# Reading the strand edges of a cation transporter with a nanobody

How does a protein grip exposed β-strands, where backbone groups want hydrogen bonds and small nonpolar patches lie among charged side chains? A nanobody faces that problem on this target, a cation transporter (possibly a single domain) from the Bacteroidota/Chlorobiota group. All structures and outcomes here are computed rather than measured.

Target: MTEILSISGMSCQGCVASVQKAISRLPVEKAEVEIGKAMVEFDESKVTHHQLVEVIEDAGFEVAATW

Starting nanobody: QVQLVESGGGLVQAGDSLRLSCAASGRTDSINIMAWFRQAPGKEREFVAAIVWVFGNTYYADSVRGRFTISKDNAKNTVNLRMNSLKSEDTAIYYCAASNRGRVDYYREEGFYNYWGQGTQVTVSS

Co-folded model of the target and the binder:
Amino acid sequence: MTEILSISGMSCQGCVASVQKAISRLPVEKAEVEIGKAMVEFDESKVTHHQLVEVIEDAGFEVAATW
Amino acid sequence: QVQLVESGGGLVQAGDSLRLSCAASGRTDSINIMAWFRQAPGKEREFVAAIVWVFGNTYYADSVRGRFTISKDNAKNTVNLRMNSLKSEDTAIYYCAASNRGRVDYYREEGFYNYWGQGTQVTVSS
Repeated sequence: MTEILSISGMSCQGCVASVQKAISRLPVEKAEVEIGKAMVEFDESKVTHHQLVEVIEDAGFEVAATW
Repeated sequence: QVQLVESGGGLVQAGDSLRLSCAASGRTDSINIMAWFRQAPGKEREFVAAIVWVFGNTYYADSVRGRFTISKDNAKNTVNLRMNSLKSEDTAIYYCAASNRGRVDYYREEGFYNYWGQGTQVTVSS
């Protein structure tokens, strides 16, 4: 599956790198990160939405509620 | 709230090209993906093309791949559909759609899109 996450608290390229590193702790297939957004491709049986939110928030950022 | 307005429809001959535009206004920062759908007379509305707003990935229905190109203009908050080599079977009302939802792998599904334009008629004569 492919999911776009809206992320607040990202103000610089260092923040982009931190989010990228946080996501890389999970066995995702692909991740692209820009200021305010991440697009993550993953297998639902290996990675959950909750886990993605957790690793990003542990890194100090906030994932916006999905619509 | 997001408002979408299509333009560029009209009557053309088979083999011609046409360019549709969709202007987005309102809370456009919430948009994750935009798409074009079309509805021919007597048929269900079908997916044509989509573009992921921030990351730029594009997707196409098999029936238009190679002939149509979807693109975006960030400065104007617009999405364009360039339609080349038009055929009579491309005759339809073309709708612009947008979604603020995260599950963008659902881009082919009509129900995935939260916002819809009024539609613009494209008629291709032989």

Numbering is sequential along each chain and follows no antibody scheme. The starting nanobody is our first lead.

## The binding loops

Binder F55 lies across target E32 to E34 and K37 to M39, binder D105 holds target M1 and T2, and binder R27 makes no lasting contact. Can R27→I/F55→K/D105→Q be regarded as beneficial for engaging the target?

Prediction: No, it is highly detrimental. No reliable pose emerges. Losing the broad aromatic contact is a plausible cause, but the substitutions cannot be separated.

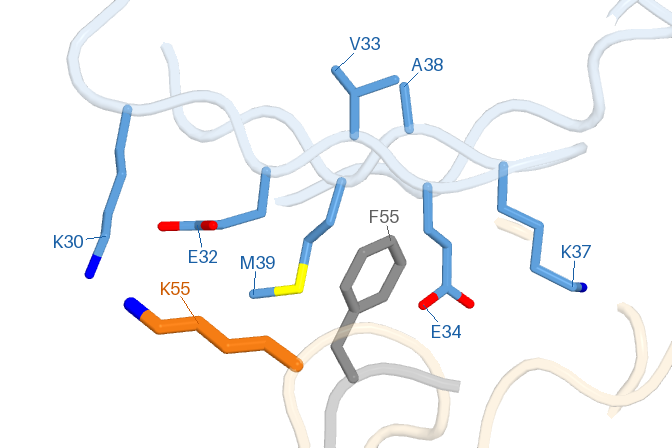
F55→K beside target E32 to E34 and K37 to M39, with the old side chain gray, the new one orange and target residues blue. Each close-up shows one of several predicted models, with close polar atoms joined by dashes; a bond that most other predictions lack is treated as absent in the text.

In CDR3, R101 grazes target W67, while binder N100 and E109 have no regular partner. Does N100→D/R101→H/E109→D favour binding or disfavour it?

Prediction: Neither, it seems. The histidine settles against target W67 to no evident benefit.

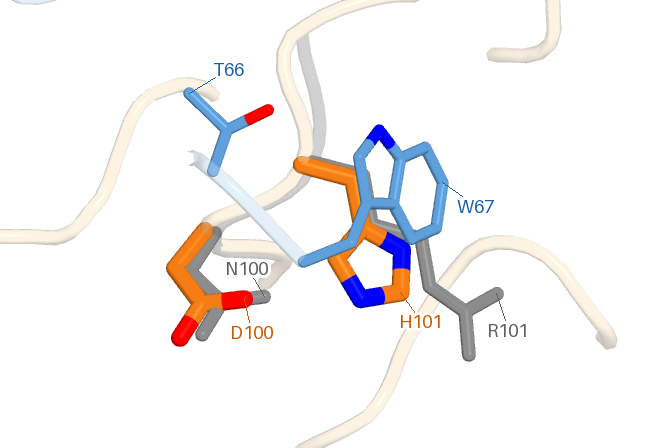
R101→H and N100→D near target T66 and W67.

## CDR3 and the target's first strand

Binder V54 touches target E34, while binder G102 and D105 hydrogen-bond to the target backbone at I4 and T2, respectively. Might V54→M/G102→I/D105→E be expected to bind more poorly?

Prediction: Yes, poorer binding is expected. The isoleucine adds packing against target E3, I4 and T66, and the methionine reaches target K37. The glutamate keeps its hydrogen bond but stops resting on target T2, a possible but unproven cost.

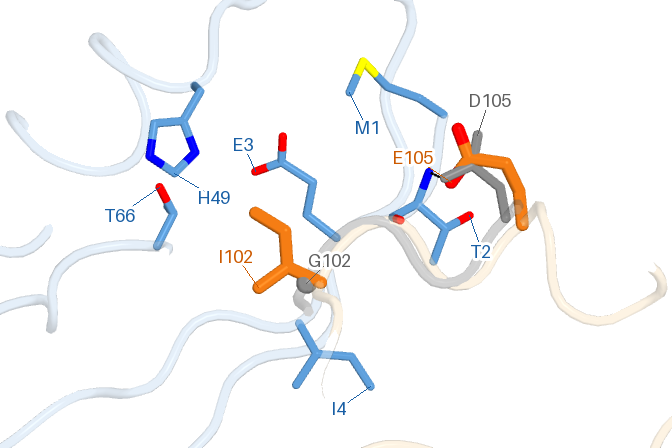
G102→I and D105→E with target M1 to I4, H49 and T66.

Binder G102 offers only its backbone bond, and N100 remains unengaged. Is N100→T/G102→M neutral as far as binding goes?

Prediction: No, it's beneficial, and this design becomes the current lead. Methionine keeps the backbone bond and reaches target E3, H49 and T66. The threonine finds no partner, so the added packing seems the likelier explanation.

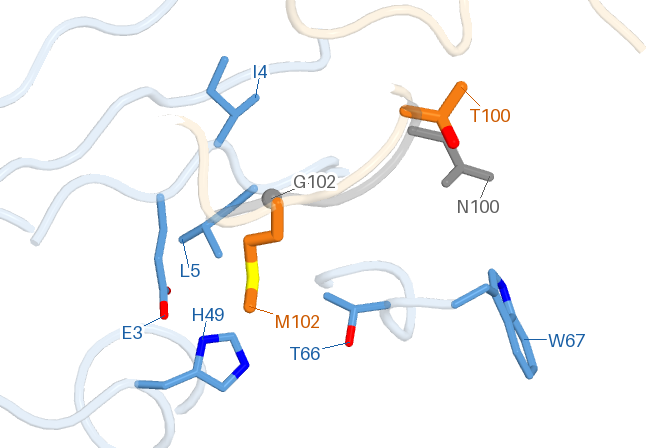
G102→M and N100→T near target E3, I4, H49 and T66.

Next to that methionine, binder R103 now leans on target M1 and E3. Can M102→A/R103→H be counted as a benefit?

Prediction: No, it is detrimental. The histidine gains a hydrogen bond to target E3, as binder D105 does to target T2. Alanine, however, loses the methionine's side-chain contacts, which probably matters more.

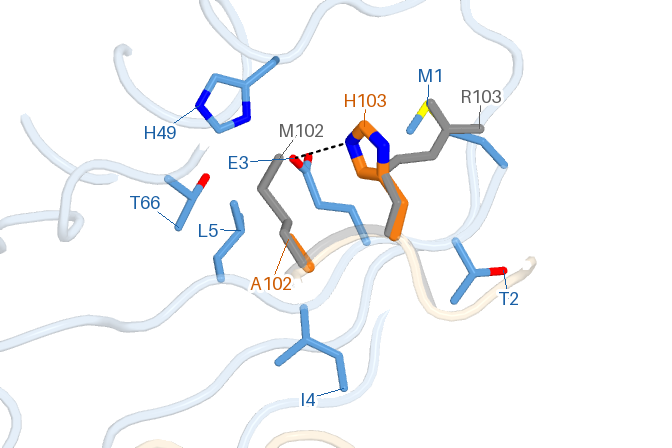
M102→A and R103→H with target M1, E3, H49 and T66.

Now take binder R103 alone, still against target M1 and E3. Does R103→V favour binding or disfavour it?

Prediction: Favours it, giving a new lead. Valine keeps only target M1, while binder V54 gains target K37 and binder M102 gains target L5. A β-branched residue may steady the extended backbone needed for strand pairing.

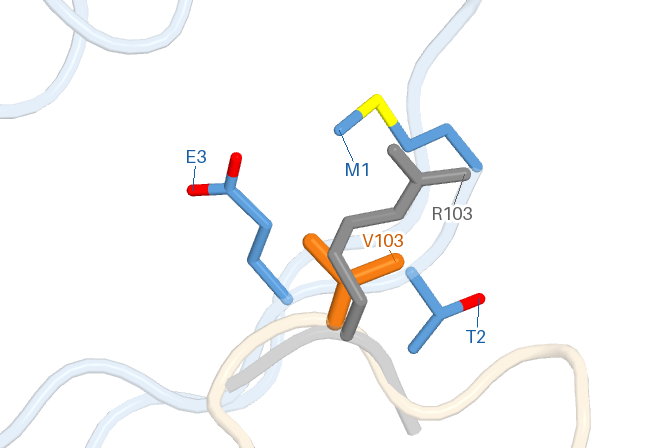
R103→V beside target M1, T2 and E3.

Binder V104 pairs its backbone with target T2 and nestles against target T2 and I4. Might V104→L bind more poorly?

Prediction: Yes, far poorer binding is expected. Leucine keeps those contacts and binder F55 gains target I4, but binder M102 loses target E3 and H49, and binder D105 no longer leans on target T2. The extra bulk may push the loop out of position.

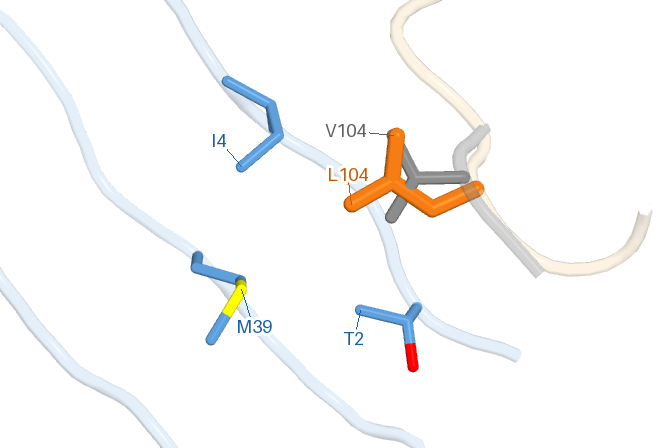
V104→L with target T2, I4 and M39.

## CDR1, CDR2 and the contacts around the strand pair

Binder N32 touches target I4 and hydrogen-bonds to target K37. Binder V54 meets target E34 and K37, and binder N57 brushes target E32 and M39. Is N32→R/V54→I/N57→M a neutral change?

Prediction: No, it's detrimental. Arginine bonds to target S6 and the I4 backbone, and methionine sits more firmly on target E32 and M39. Yet binder positions 32 and 54 both release target K37, which may outweigh those gains.

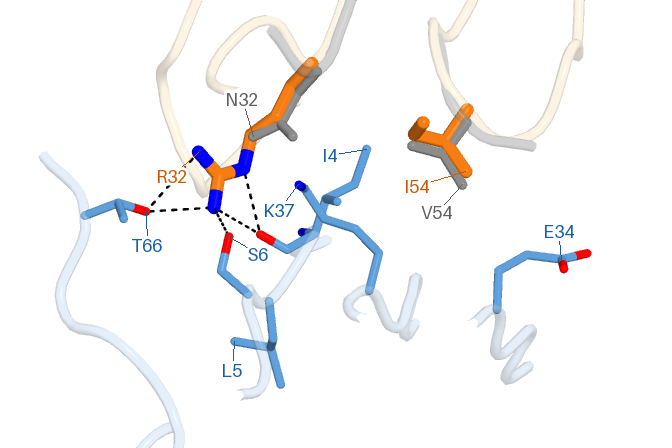
N32→R and V54→I near target I4, S6, E34 and K37.

Binder S30 has no stable contact, and N57 only skims target E32 and M39. Can S30→T/N57→P be regarded as helpful?

Prediction: No, it is detrimental. Proline meets target M39 and threonine grazes target K37, which gains backbone hydrogen bonds from binder D29 and I31 but loses binder V54. Proline, rigid and lacking an amide hydrogen, may strain CDR2.

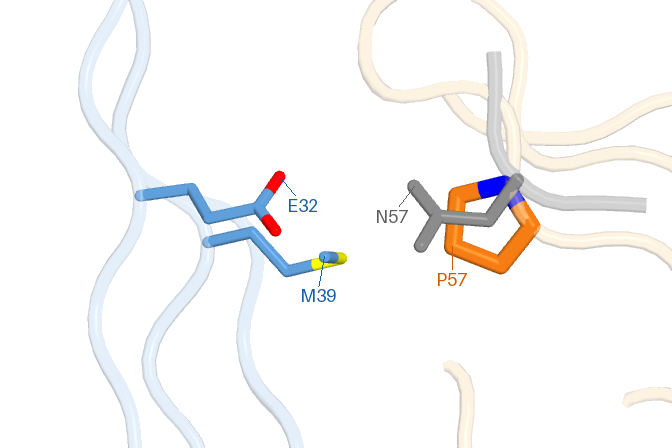
N57→P beside target E32 and M39.

Binder M102 spans target E3, L5, H49 and T66 in the current lead. Does M102→G favour binding or disfavour it?

Prediction: Disfavours it. The backbone bond survives, but the side-chain packing vanishes, and binder V54 and D105 also shed contacts. This single substitution shows that the methionine itself contributes in the model.

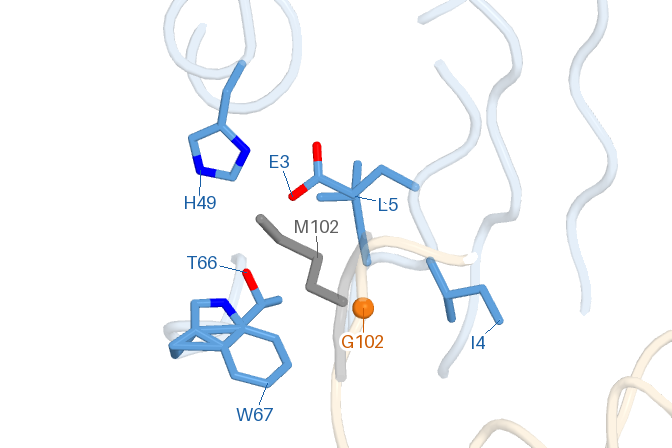
M102→G with target E3, L5, H49 and T66.

Binder V52 rests on target M39, which binder N57 touches lightly. Might V52→A/N57→P be expected to bind more poorly?

Prediction: Yes, and much more poorly. Both new residues touch target M39, so the contacts alone do not explain it. Alanine may cover that nonpolar patch too thinly, adding to any cost of proline.

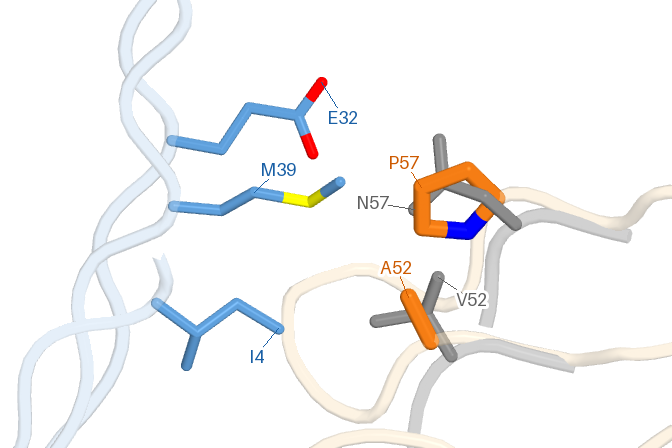
V52→A and N57→P near target I4, E32 and M39.

Binder S30, M34 and R101 have no persistent contact with the target. Is S30→T/M34→V/R101→G neutral for binding?

Prediction: No, it's beneficial, and this design becomes the current lead. None of the new residues engages the target, and binder V54, M102 and D105 lose some packing. The contacts do not explain the gain, though the loops may adopt their bound shape more easily.

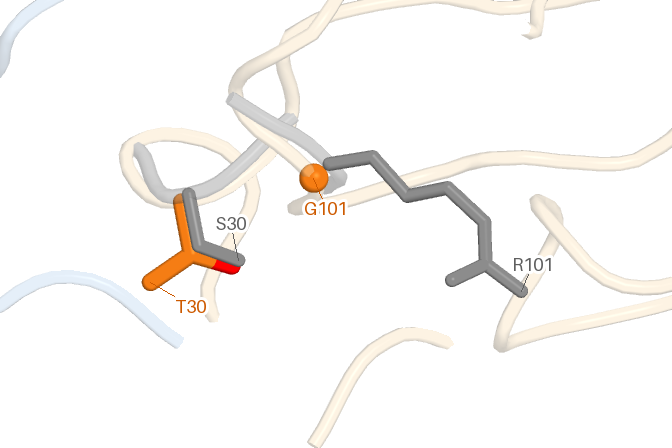
S30→T and R101→G, with no target residue near enough to draw.

Binder I31 is unengaged, V52 covers target M39, and binder M102 lies against target E3 and H49. Can I31→M/V52→Y/M102→R be regarded as beneficial?

Prediction: No, it is inconsequential, and the lead stands. Arginine keeps the packing, adding a salt bridge to target E3 and a hydrogen bond to target H49. Tyrosine extends to target I4, and the new methionine brushes target K37. The cost of stripping water from polar groups may offset these additions.

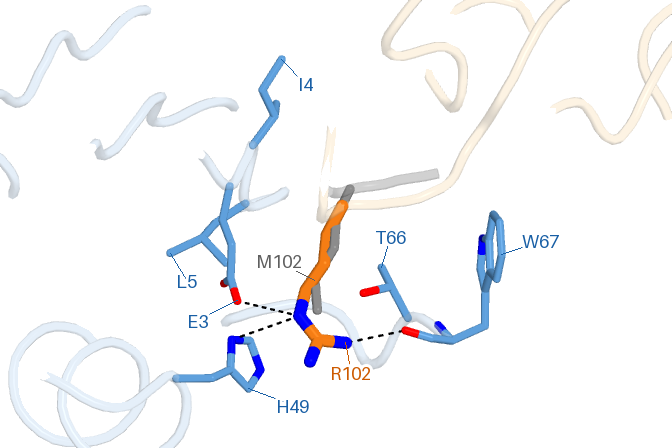
M102→R with target E3, I4 and H49.

## The target's N-terminus and the neighbouring sheet

Binder D105 touches target M1 and hydrogen-bonds to the target T2 backbone. Does D105→H favour binding or disfavour it?

Prediction: Disfavours it. Histidine stays against target M1 but loses the hydrogen bond, the likely source of the penalty.

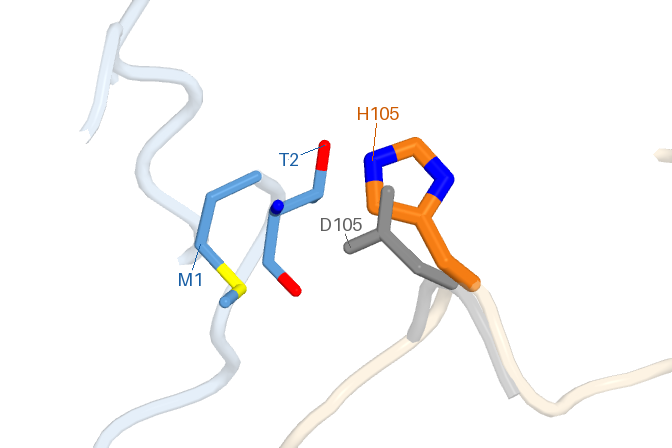
D105→H beside target M1 and T2.

Binder F55 covers target E32 to E34 and K37 to M39, while binder V103 sits on target M1. Might F55→M/V103→T bind more poorly?

Prediction: Yes, poorer binding is expected. Methionine reaches the same residues as the ring, and binder N57 gains a hydrogen bond to target E32, but threonine only skims target M1 and T2. Losing either the flat ring or valine's nonpolar contact could be responsible.

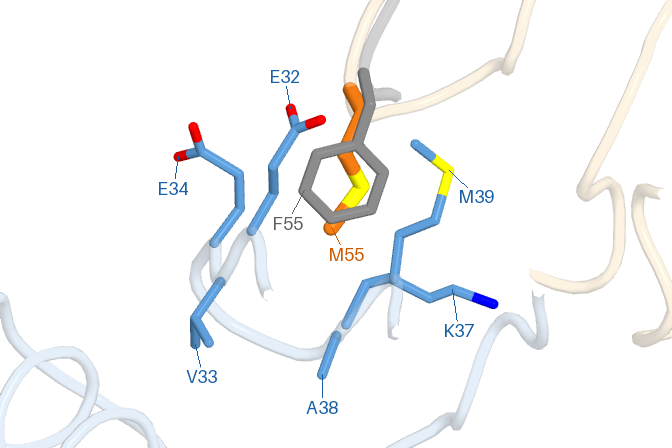
F55→M over target E32 to E34 and K37 to M39.

Return to binder D105, with its hold on target M1 and the T2 backbone. Is D105→S a neutral change?

Prediction: No, it's detrimental. Serine keeps the hydrogen bond but loses target M1, the reverse of histidine. Aspartate seems useful for supplying both, and its charge may suit the nearby amino terminus.

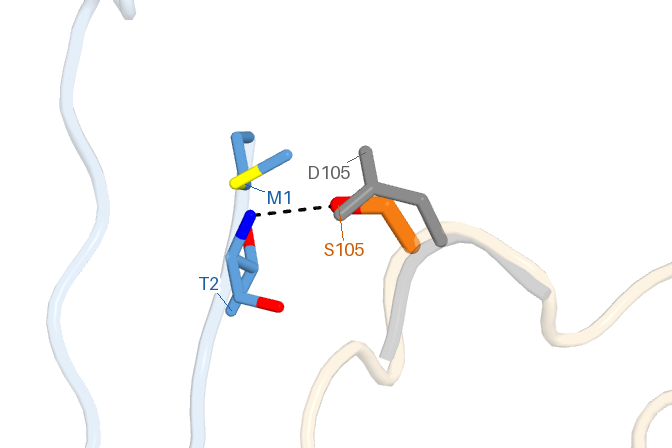
D105→S beside target M1 and T2.

Binder M102 presses against target E3 and H49. Can M102→K be regarded as beneficial for engagement?

Prediction: No, it is detrimental. Lysine keeps the backbone bond but turns toward target S6 and T66, forming no salt bridge with target E3. Leaving the target's E3 and H49 surface probably costs more than a hydrogen bond to S6 returns.

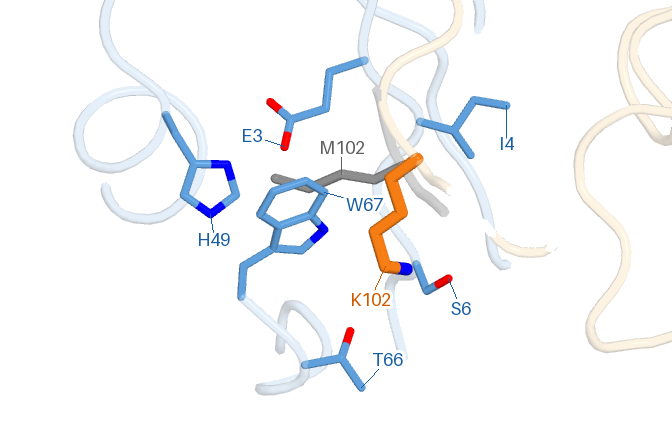
M102→K among target E3, S6, H49 and T66.

## The interface as a whole

The best design carries S30→T/M34→V/N100→T/R101→G/G102→M/R103→V. It is predicted to bind far better than the starting nanobody, with moderate confidence in the modelled interface.

Final sequence: QVQLVESGGGLVQAGDSLRLSCAASGRTDTINIVAWFRQAPGKEREFVAAIVWVFGNTYYADSVRGRFTISKDNAKNTVNLRMNSLKSEDTAIYYCAASTGMVVDYYREEGFYNYWGQGTQVTVSS

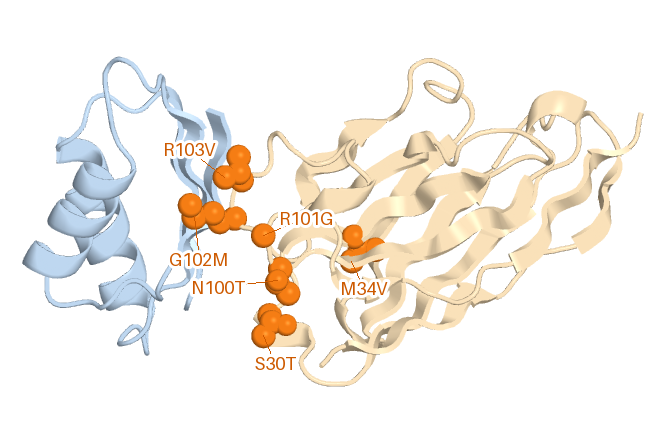
The final complex, with the target pale blue, the binder pale orange and side chains that differ from the start as orange spheres.

So what does this target want? The predictions favour a CDR3 whose backbone pairs with target I4 and T2 through binder positions 102 and 104. Along that stretch they prefer methionine at 102 to cover target E3 and H49 (arginine may be tolerated), valines at 103 and 104, and aspartate at 105. Elsewhere they favour keeping binder F55 across the sheet, at least valine's bulk at 52 over target M39, and binder N32 bonded to target K37, although those lessons come from combined substitutions.

On the binder, they argue against glycine or lysine at 102, leucine at 104, histidine or serine at 105, and probably proline at 57. Extra contacts alone do not reliably improve predicted binding, especially when existing ones are displaced.